Client: Which surface of the target does this nanobody cover?

The target is a DUF3467 domain-containing protein from Streptosporangiales: MTDQPPEHRVEITVPPEHEVGTFAGFASVWRTQDSLVLDFATEVRPPEIMDDAETGEQYVHVPARVVARVRFPPGQVWELMKALEHNLSAYERDHAGRRRDA

The starting binder is: EVQLVESGGGLVQPGGSLTLSCAASGSTGGIFVLAWYRQAPGKKRELVAGIIRLFTEVYMDSVKGRFTISRDNAKNSVYLQMNSLRAEDTAVYYCAARRFYDKTKQYWGQGTLVTVSS

Predicted complex (target, then binder):
Amino acid sequence: MTDQPPEHRVEITVPPEHEVGTFAGFASVWRTQDSLVLDFATEVRPPEIMDDAETGEQYVHVPARVVARVRFPPGQVWELMKALEHNLSAYERDHAGRRRDA
Amino acid sequence: EVQLVESGGGLVQPGGSLTLSCAASGSTGGIFVLAWYRQAPGKKRELVAGIIRLFTEVYMDSVKGRFTISRDNAKNSVYLQMNSLRAEDTAVYYCAARRFYDKTKQYWGQGTLVTVSS
């Protein structure tokens, strides 16, 4: 029975100080030459309409903070996308009748 | 590039209602703020309402309670429900979109005219 590939056993641990996790209300994705970057962020104060000091144009000011930045190899992006889709689909089935956030 | 197409403008009587729509297309990933602006002849363009991905809405004071901004996440579309319209709401309404990292650069639609008149 040694002619089969070795079994892969992955032991995954979460350090105790990270078990609760960090809330992020949204994510933004951008790229460098060699990686994709996921910025997980949240609002820190309510948004407001403000005037640009230079032009006088109004804009939505959104005080927000990146709470985690993850650099991700491009070769793994498709697997992340599939995992997100799979789990979002399962979540939606479990919560049928709830409106999803936009 | 992001393209924004507004629709729903028209002539309406004072006290009436109108719904504006804005469909975003193109490379829409990363759009963070969607907003409606308006500009009356001879006046500065003003921000009417904005919506952020966390469903947080912001309104200029004169439209609070009368206008409602909403977003259809699946269609990358934003709507402005305008109720209890007044003559001073007459303007060309523009849809705008901004990415998370583009603090001041926005994409603009070509506008749709709303006329509130008897």
């Amino acid at each position: 029975m040694t002619d089969q590939p070795p079994e892969h056993r992955v032991e995954i641990t979460v350090p105790p100080e990270h078990e609760v996790g960090t809330f992020a209300g949204f994510a933004s994705v951008w790229r460098t030459q060699d990686s994709l970057v996921l910025d997980f962020a949240t609002e820190v104060r309510p948004p407001e309409i403000m005037d640009d000091a230079e032009t006088g144009e109004q804009y939505v000011h959104v005080p927000a903070r990146v709470v985690a930045r993850v650099r991700f190899p491009p070769g793994q992006v498709w697997e992340l996308m599939k995992a997100l889709e799979h789990n979002l689909s399962a979540y939606e089935r479990d919560h049928a009748g709830r409106r999803r956030d936009a | 590039e992001v393209q924004l197409v507004e629709s729903g403008g028209g002539l309406v009587q004072p006290g009436g209602s109108l719904t504006l729509s804005c469909a975003a297309s193109g490379s829409t990933g990363g759009i963070f703020v969607l907003a409606w602006y308006r500009q009356a002849p001879g006046k500065k363009r003003e921000l009417v309402a904005g919506i952020i991905r966390l469903f947080t809405e912001v309104y200029m004071d004169s439209v609070k309670g009368r206008f409602t901004i909403s977003r259809d996440n699946a269609k990358n579309s934003v709507y402005l429900q305008m109720n209890s319209l007044r003559a001073e709401d007459t303007a060309v309404y523009y849809c705008a979109a901004r990415r998370f990292y583009d603090k001041t650069k926005q994409y603009w639609g070509q506008g749709t005219l709303v006329t509130v008149s008897s």

Consultant: It covers mostly strands, including hydrophobic target residues Phe26, Ile49 and Val60 and acidic Glu43. The binder's CDR loops and framework both contribute. All structures and outcomes here are computed predictions, not measurements. Numbering is sequential along each chain, without an antibody scheme.

Client: What does T56S do in the binder's CDR2?

Consultant: Predicted affinity is higher, making this mutant the incumbent, the design that edits build on. Like threonine, serine hydrogen-bonds to target Glu43 and rests against Pro47. Binder Thr104 gains contact with target Asp52 and Tyr59, so the benefit may be indirect.

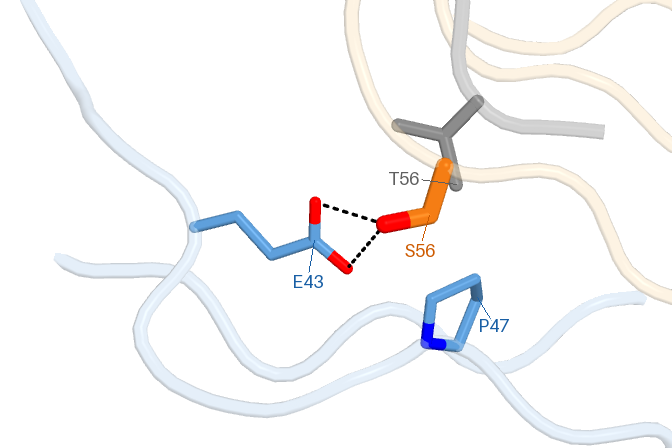
T56S beside target Glu43 and Pro47, with the old side chain gray, the new orange and target residues blue. Throughout, dashed lines are the polar contacts of just the one model drawn; the text follows the consensus of the predictions, so the two can differ.

Client: And S56G?

Consultant: Predicted binding is greatly reduced, so Ser56 stays. The mutant has no reliable pose to inspect. Glycine removes the hydroxyl that bonds to target Glu43 and may loosen the loop.

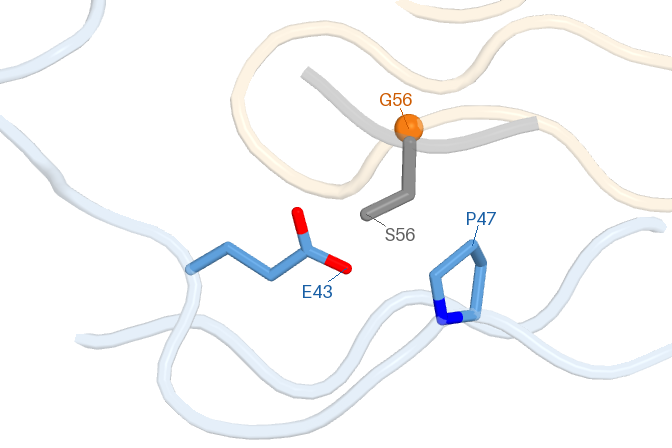
S56G overlaid on the earlier pose, near target Glu43 and Pro47.

Client: What about L54S, in the same loop?

Consultant: It is expected to enhance affinity and is kept. Leucine has no stable contact, while the small, polar serine grazes target Gly25, Phe26 and Glu43. New hydrogen bonds may outweigh packing lost elsewhere: binder Arg53 to target Ala27's backbone, and binder Tyr101 to target Trp30.

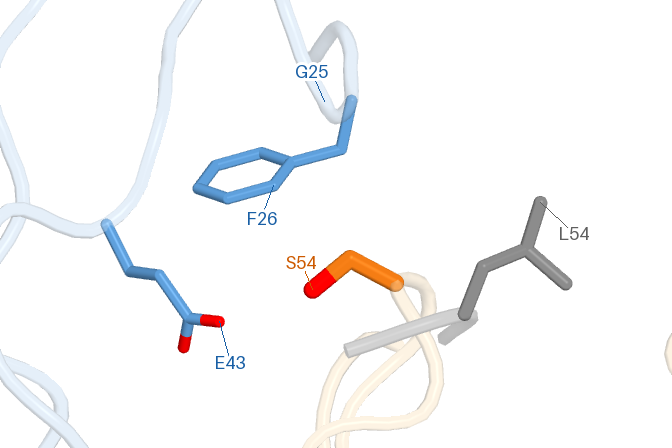
L54S with target Gly25, Phe26 and Glu43.

Client: How do R53F, S56I, F100S and Y101V fare together?

Consultant: Predicted affinity is far lower, and the incumbent stands. The mutant cannot be confidently placed. It replaces the CDR2 residues that hydrogen-bond to target Ala27 and Glu43, and the CDR3 rings lying against target Phe26, Ser28 and Trp30, but no single edit can be blamed.

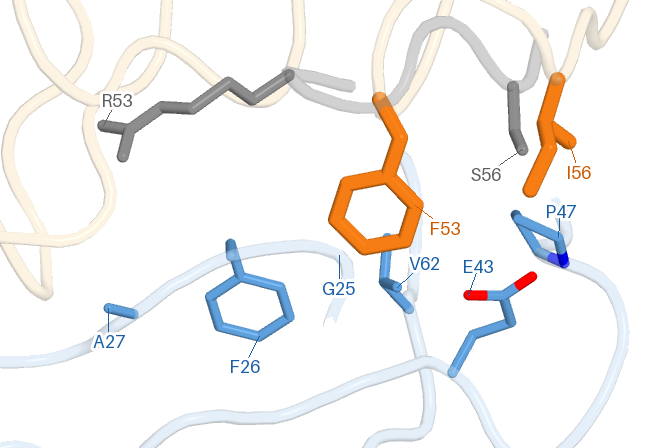
R53F and S56I near target Ala27, Glu43 and Pro47.

Client: T28R with I52L?

Consultant: Predicted binding is improved, and both carry forward. At binder position 28, in CDR1, neither threonine nor arginine has a steady partner. In CDR2, Leu52 keeps isoleucine's contacts with target Glu43 and Val62 and adds Pro47. The pose shifts: binder Ser54 bonds to target Glu43, while binder Arg53 and Phe100 lose contacts. A better CDR2 fit is plausible, though neither edit's effect is isolated.

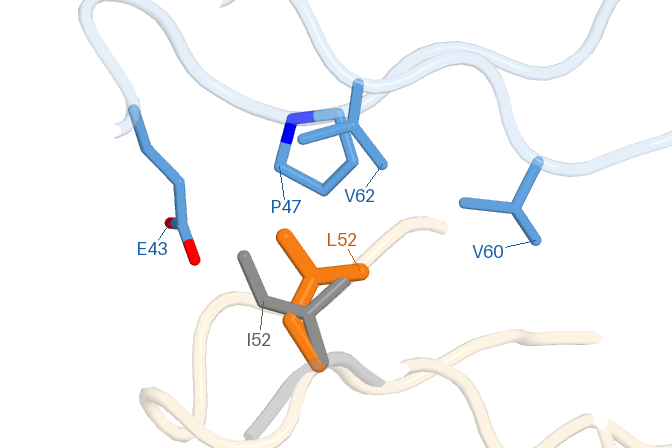
I52L, with the old binder overlaid on the new pose, near target Glu43, Pro47 and Val62.

Client: And F32R, V33D, G50A and Y101D combined?

Consultant: They are expected to reduce affinity sharply and are dropped. Binder Ala50 packs against target Val60, which glycine only brushes, but binder Asp33 loses valine's contact there. Binder Arg32 and Asp101 both lose target Phe26, against which the old rings lie. Charges probably suit this hydrophobic patch poorly.

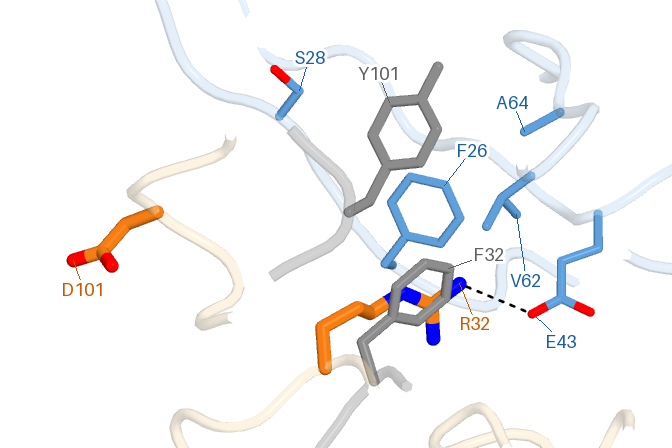
F32R and Y101D near target Phe26, Ser28 and Val62.

Client: What happens with S54E?

Consultant: Predicted affinity is lower, so Ser54 remains. Its hydrogen bond to target Glu43 gives way to contact with target Gly25. Glutamate probably suits the acidic Glu43 less than a hydroxyl does.

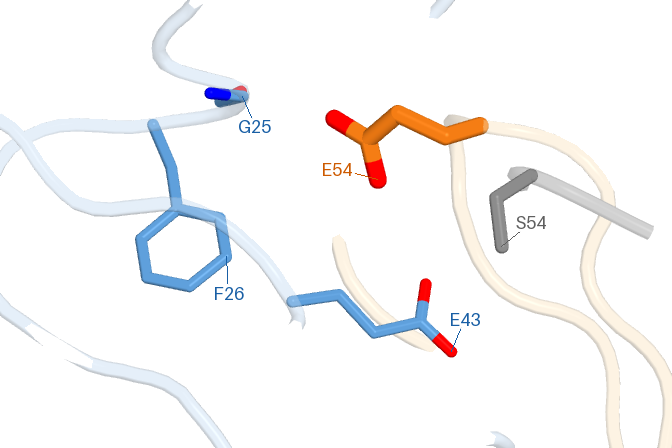
S54E beside target Gly25, Phe26 and Glu43.

Client: How about F32Y, F55L, F100L and Y101S?

Consultant: Predicted affinity is higher, giving a new incumbent. In CDR1, Tyr32 retains target Phe26 and exchanges Val62 for packing and a hydrogen bond with Glu43. In CDR3, Leu100 reaches target Phe26 and Val62, whereas Phe100 has no lasting contact. Binder Ser101 trades Phe26 packing for a backbone-to-backbone hydrogen bond with target Val29. Binder position 55 stays unengaged, and binder Arg28 gains a salt bridge to target Glu85. The credit belongs to the set.

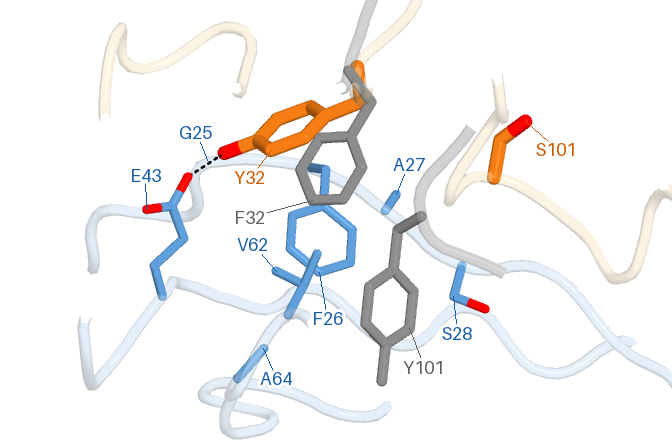
F32Y and Y101S near target Phe26, Ser28 and Glu43.

Client: Y32L plus S56N?

Consultant: Predicted binding is much reduced, so neither is kept. Binder Asn56 retains target Pro47 and bonds to Glu43, but binder Leu32, lacking both ring and hydroxyl, loses Glu43 and only brushes target Phe26 and Val62. The links to target Val29 and Glu85 also disappear. Either edit could contribute.

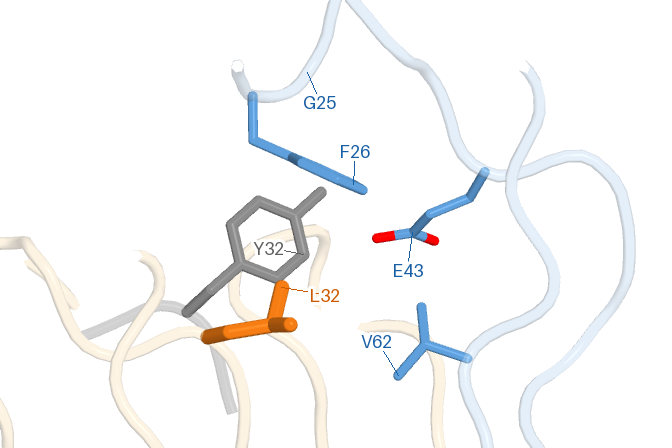
Y32L with target Phe26, Glu43 and Val62.

Client: What does L52D do?

Consultant: Predicted affinity is far lower, and Leu52 stays. Aspartate still touches target Pro47 and Val62 but puts negative charge beside Glu43, probably repelling it. Binder Tyr32's hydrogen bond goes, as do binder Arg28's salt bridges to target Glu85 and Glu92.

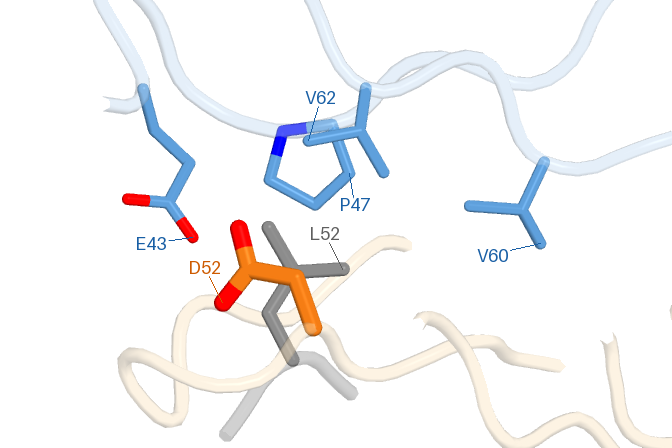
L52D near target Glu43, Pro47 and Val62.

Client: And L52F?

Consultant: This is expected to reduce affinity greatly and is discarded. The ring keeps target Glu43 and Val62 but contacts Phe26 instead of Pro47, while binder Tyr32 loses both its packing and its hydrogen bond with Glu43. The extra bulk may crowd the tyrosine.

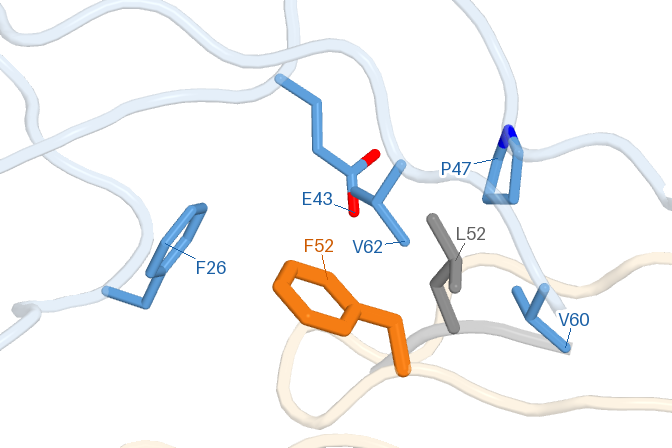
L52F near target Phe26, Glu43 and Pro47.

Client: How does S56M fare?

Consultant: Predicted binding is reduced, so serine stays. Methionine adds target Pro46 to the Pro47 contact, but hydrogen bonds to the target backbone at Gly56 and Val29 vanish. A longer side chain may disturb the binder's seating.

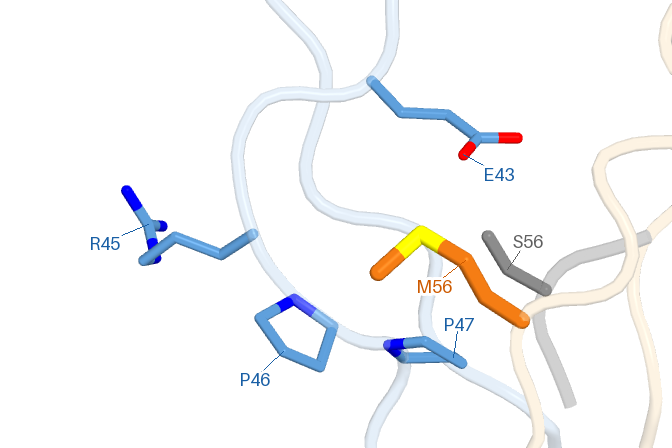
S56M beside target Pro46 and Pro47.

Client: What about S101D in CDR3?

Consultant: Predicted affinity is lower, and Ser101 remains. Aspartate loses the backbone bond to target Val29 and only skims target Ala27. Although the side chain does not make that bond itself, it may influence how the backbones align.

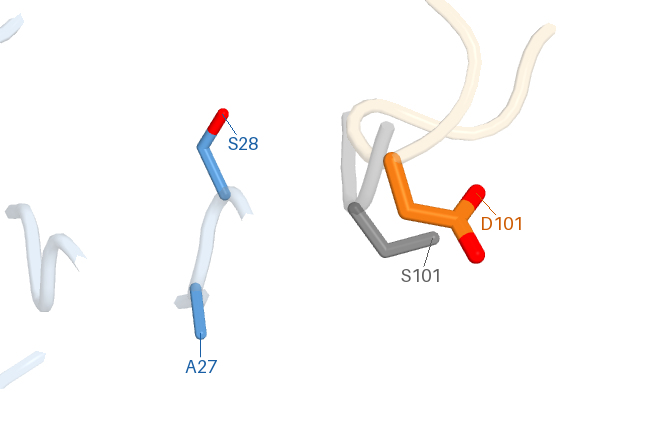
S101D with target Ala27 and Ser28.

Client: S56L, V58E, L100M and S101G together?

Consultant: Predicted binding is sharply reduced, and the incumbent holds. The replaced CDR2 residues cover target Pro47, Glu48 and Ile49, and the CDR3 pair engages target Phe26, Val62 and Val29. A new glutamate near target Glu48 could be repelled, but without a dependable mutant pose, the cause is unresolved.

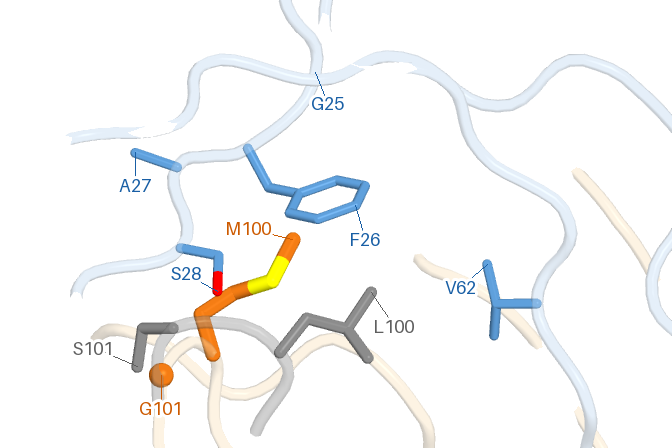
L100M and S101G overlaid on the earlier pose, near target Phe26, Ser28 and Val62.

Client: E57S with L100N?

Consultant: The pair is expected to reduce affinity and is dropped. Binder position 57, in CDR2, grazes target Pro47 either way. Polar Asn100 gives up leucine's contacts with target Phe26 and Val62, and the bond to target Val29 disappears. These are plausible causes, although the edits are not separated.

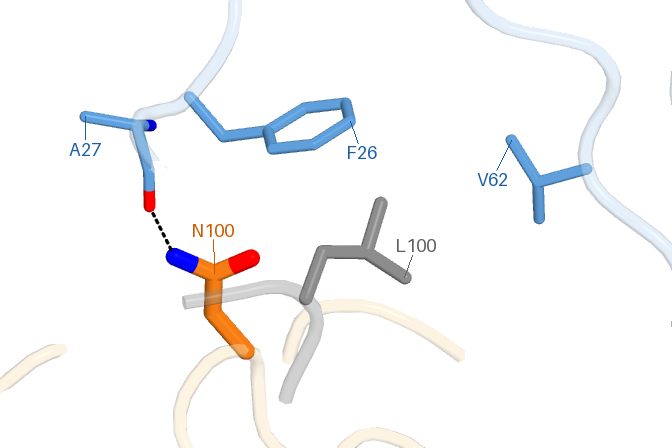
L100N near target Phe26, Ala27 and Val62.

Client: And Y32T, S54I, S56R and R98N?

Consultant: Predicted affinity is much lower, so none carries forward. No trustworthy pose emerges. In the incumbent, Tyr32 and Ser54 hydrogen-bond to target Glu43, and Arg98 to target Val60's backbone, so replacing them together may explain the loss.

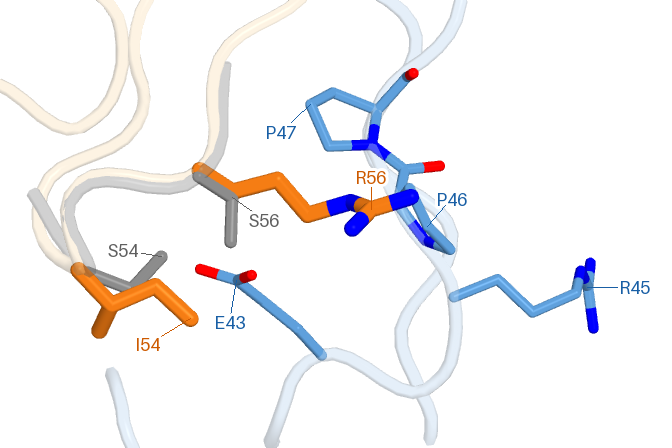
S56R and S54I overlaid on the earlier pose, near target Glu43 and Pro47.

Client: What does Y32F do?

Consultant: Predicted binding is reduced, so Tyr32 stays. Phenylalanine keeps target Phe26 but swaps Glu43 for Val62, and the bond to target Val29 is lost. This edit isolates the tyrosine's hydroxyl, whose bond to Glu43 probably matters.

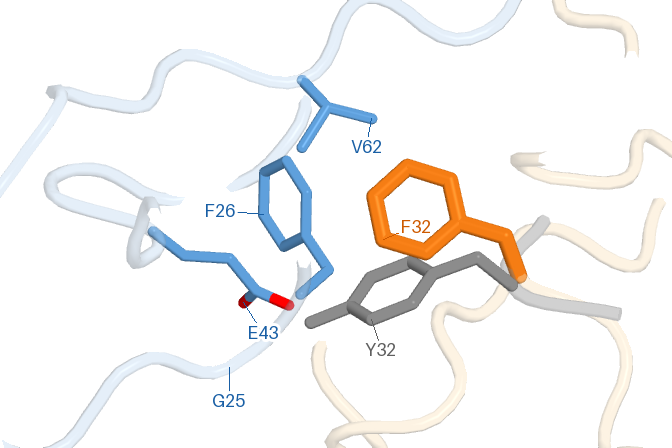
Y32F beside target Phe26, Glu43 and Val62.

Client: R28S, Y32I, V33L and L100Y?

Consultant: Predicted affinity is far lower, leaving the incumbent in place. Binder Leu33 and Tyr100 retain target Val60 and Phe26 respectively, but binder Ser28 loses arginine's salt bridges and binder Ile32 disengages. The pose shifts, and bonds to the target backbone at Val29 and Val60 disappear. The loss cannot be assigned to one edit.

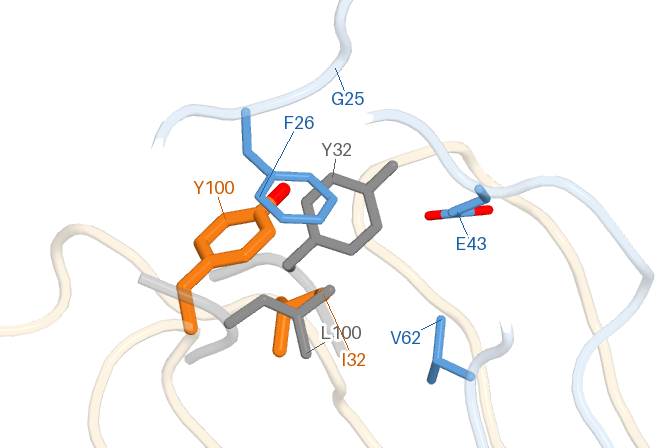
L100Y and Y32I near target Phe26, Glu43 and Val62.

Client: Which design is best overall?

Consultant: The one carrying T28R, F32Y, I52L, L54S, F55L, T56S, F100L and Y101S, with predicted affinity far higher than the start: EVQLVESGGGLVQPGGSLTLSCAASGSRGGIYVLAWYRQAPGKKRELVAGILRSLSEVYMDSVKGRFTISRDNAKNSVYLQMNSLRAEDTAVYYCAARRLSDKTKQYWGQGTLVTVSS

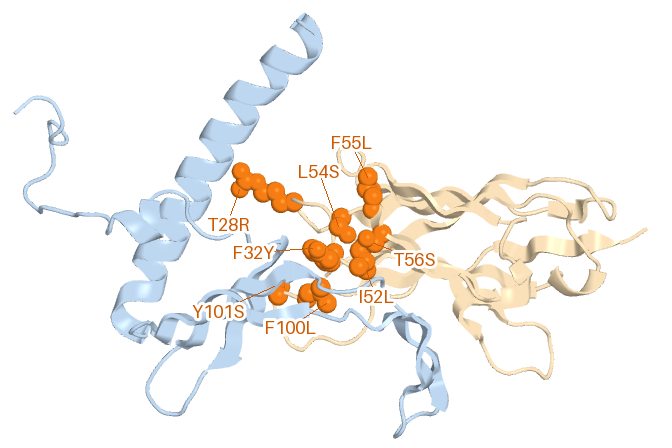
The final complex, target pale blue and binder pale orange, with changed side chains as orange spheres.

Client: What does this target want from a binder?

Consultant: The predictions favor hydrophobic packing on target Phe26, Pro47, Val60 and Val62, supplied by binder Tyr32, Val33, Leu52, Val58 and Leu100. They favor hydroxyls at binder positions 32 and 54 for target Glu43, serine at binder position 56, and binder Ser101 pairing backbones with target Val29. Binder Arg28 complements the target's helical Glu85 and Glu92, while binder Tyr37, Lys44, Arg45, Leu47 and Arg98 hold the target strand from Gly56 to Val60. The predictions disfavor acids at binder positions 52, 54 and 101, phenylalanine at 52, glycine or methionine at 56, and replacing Tyr32.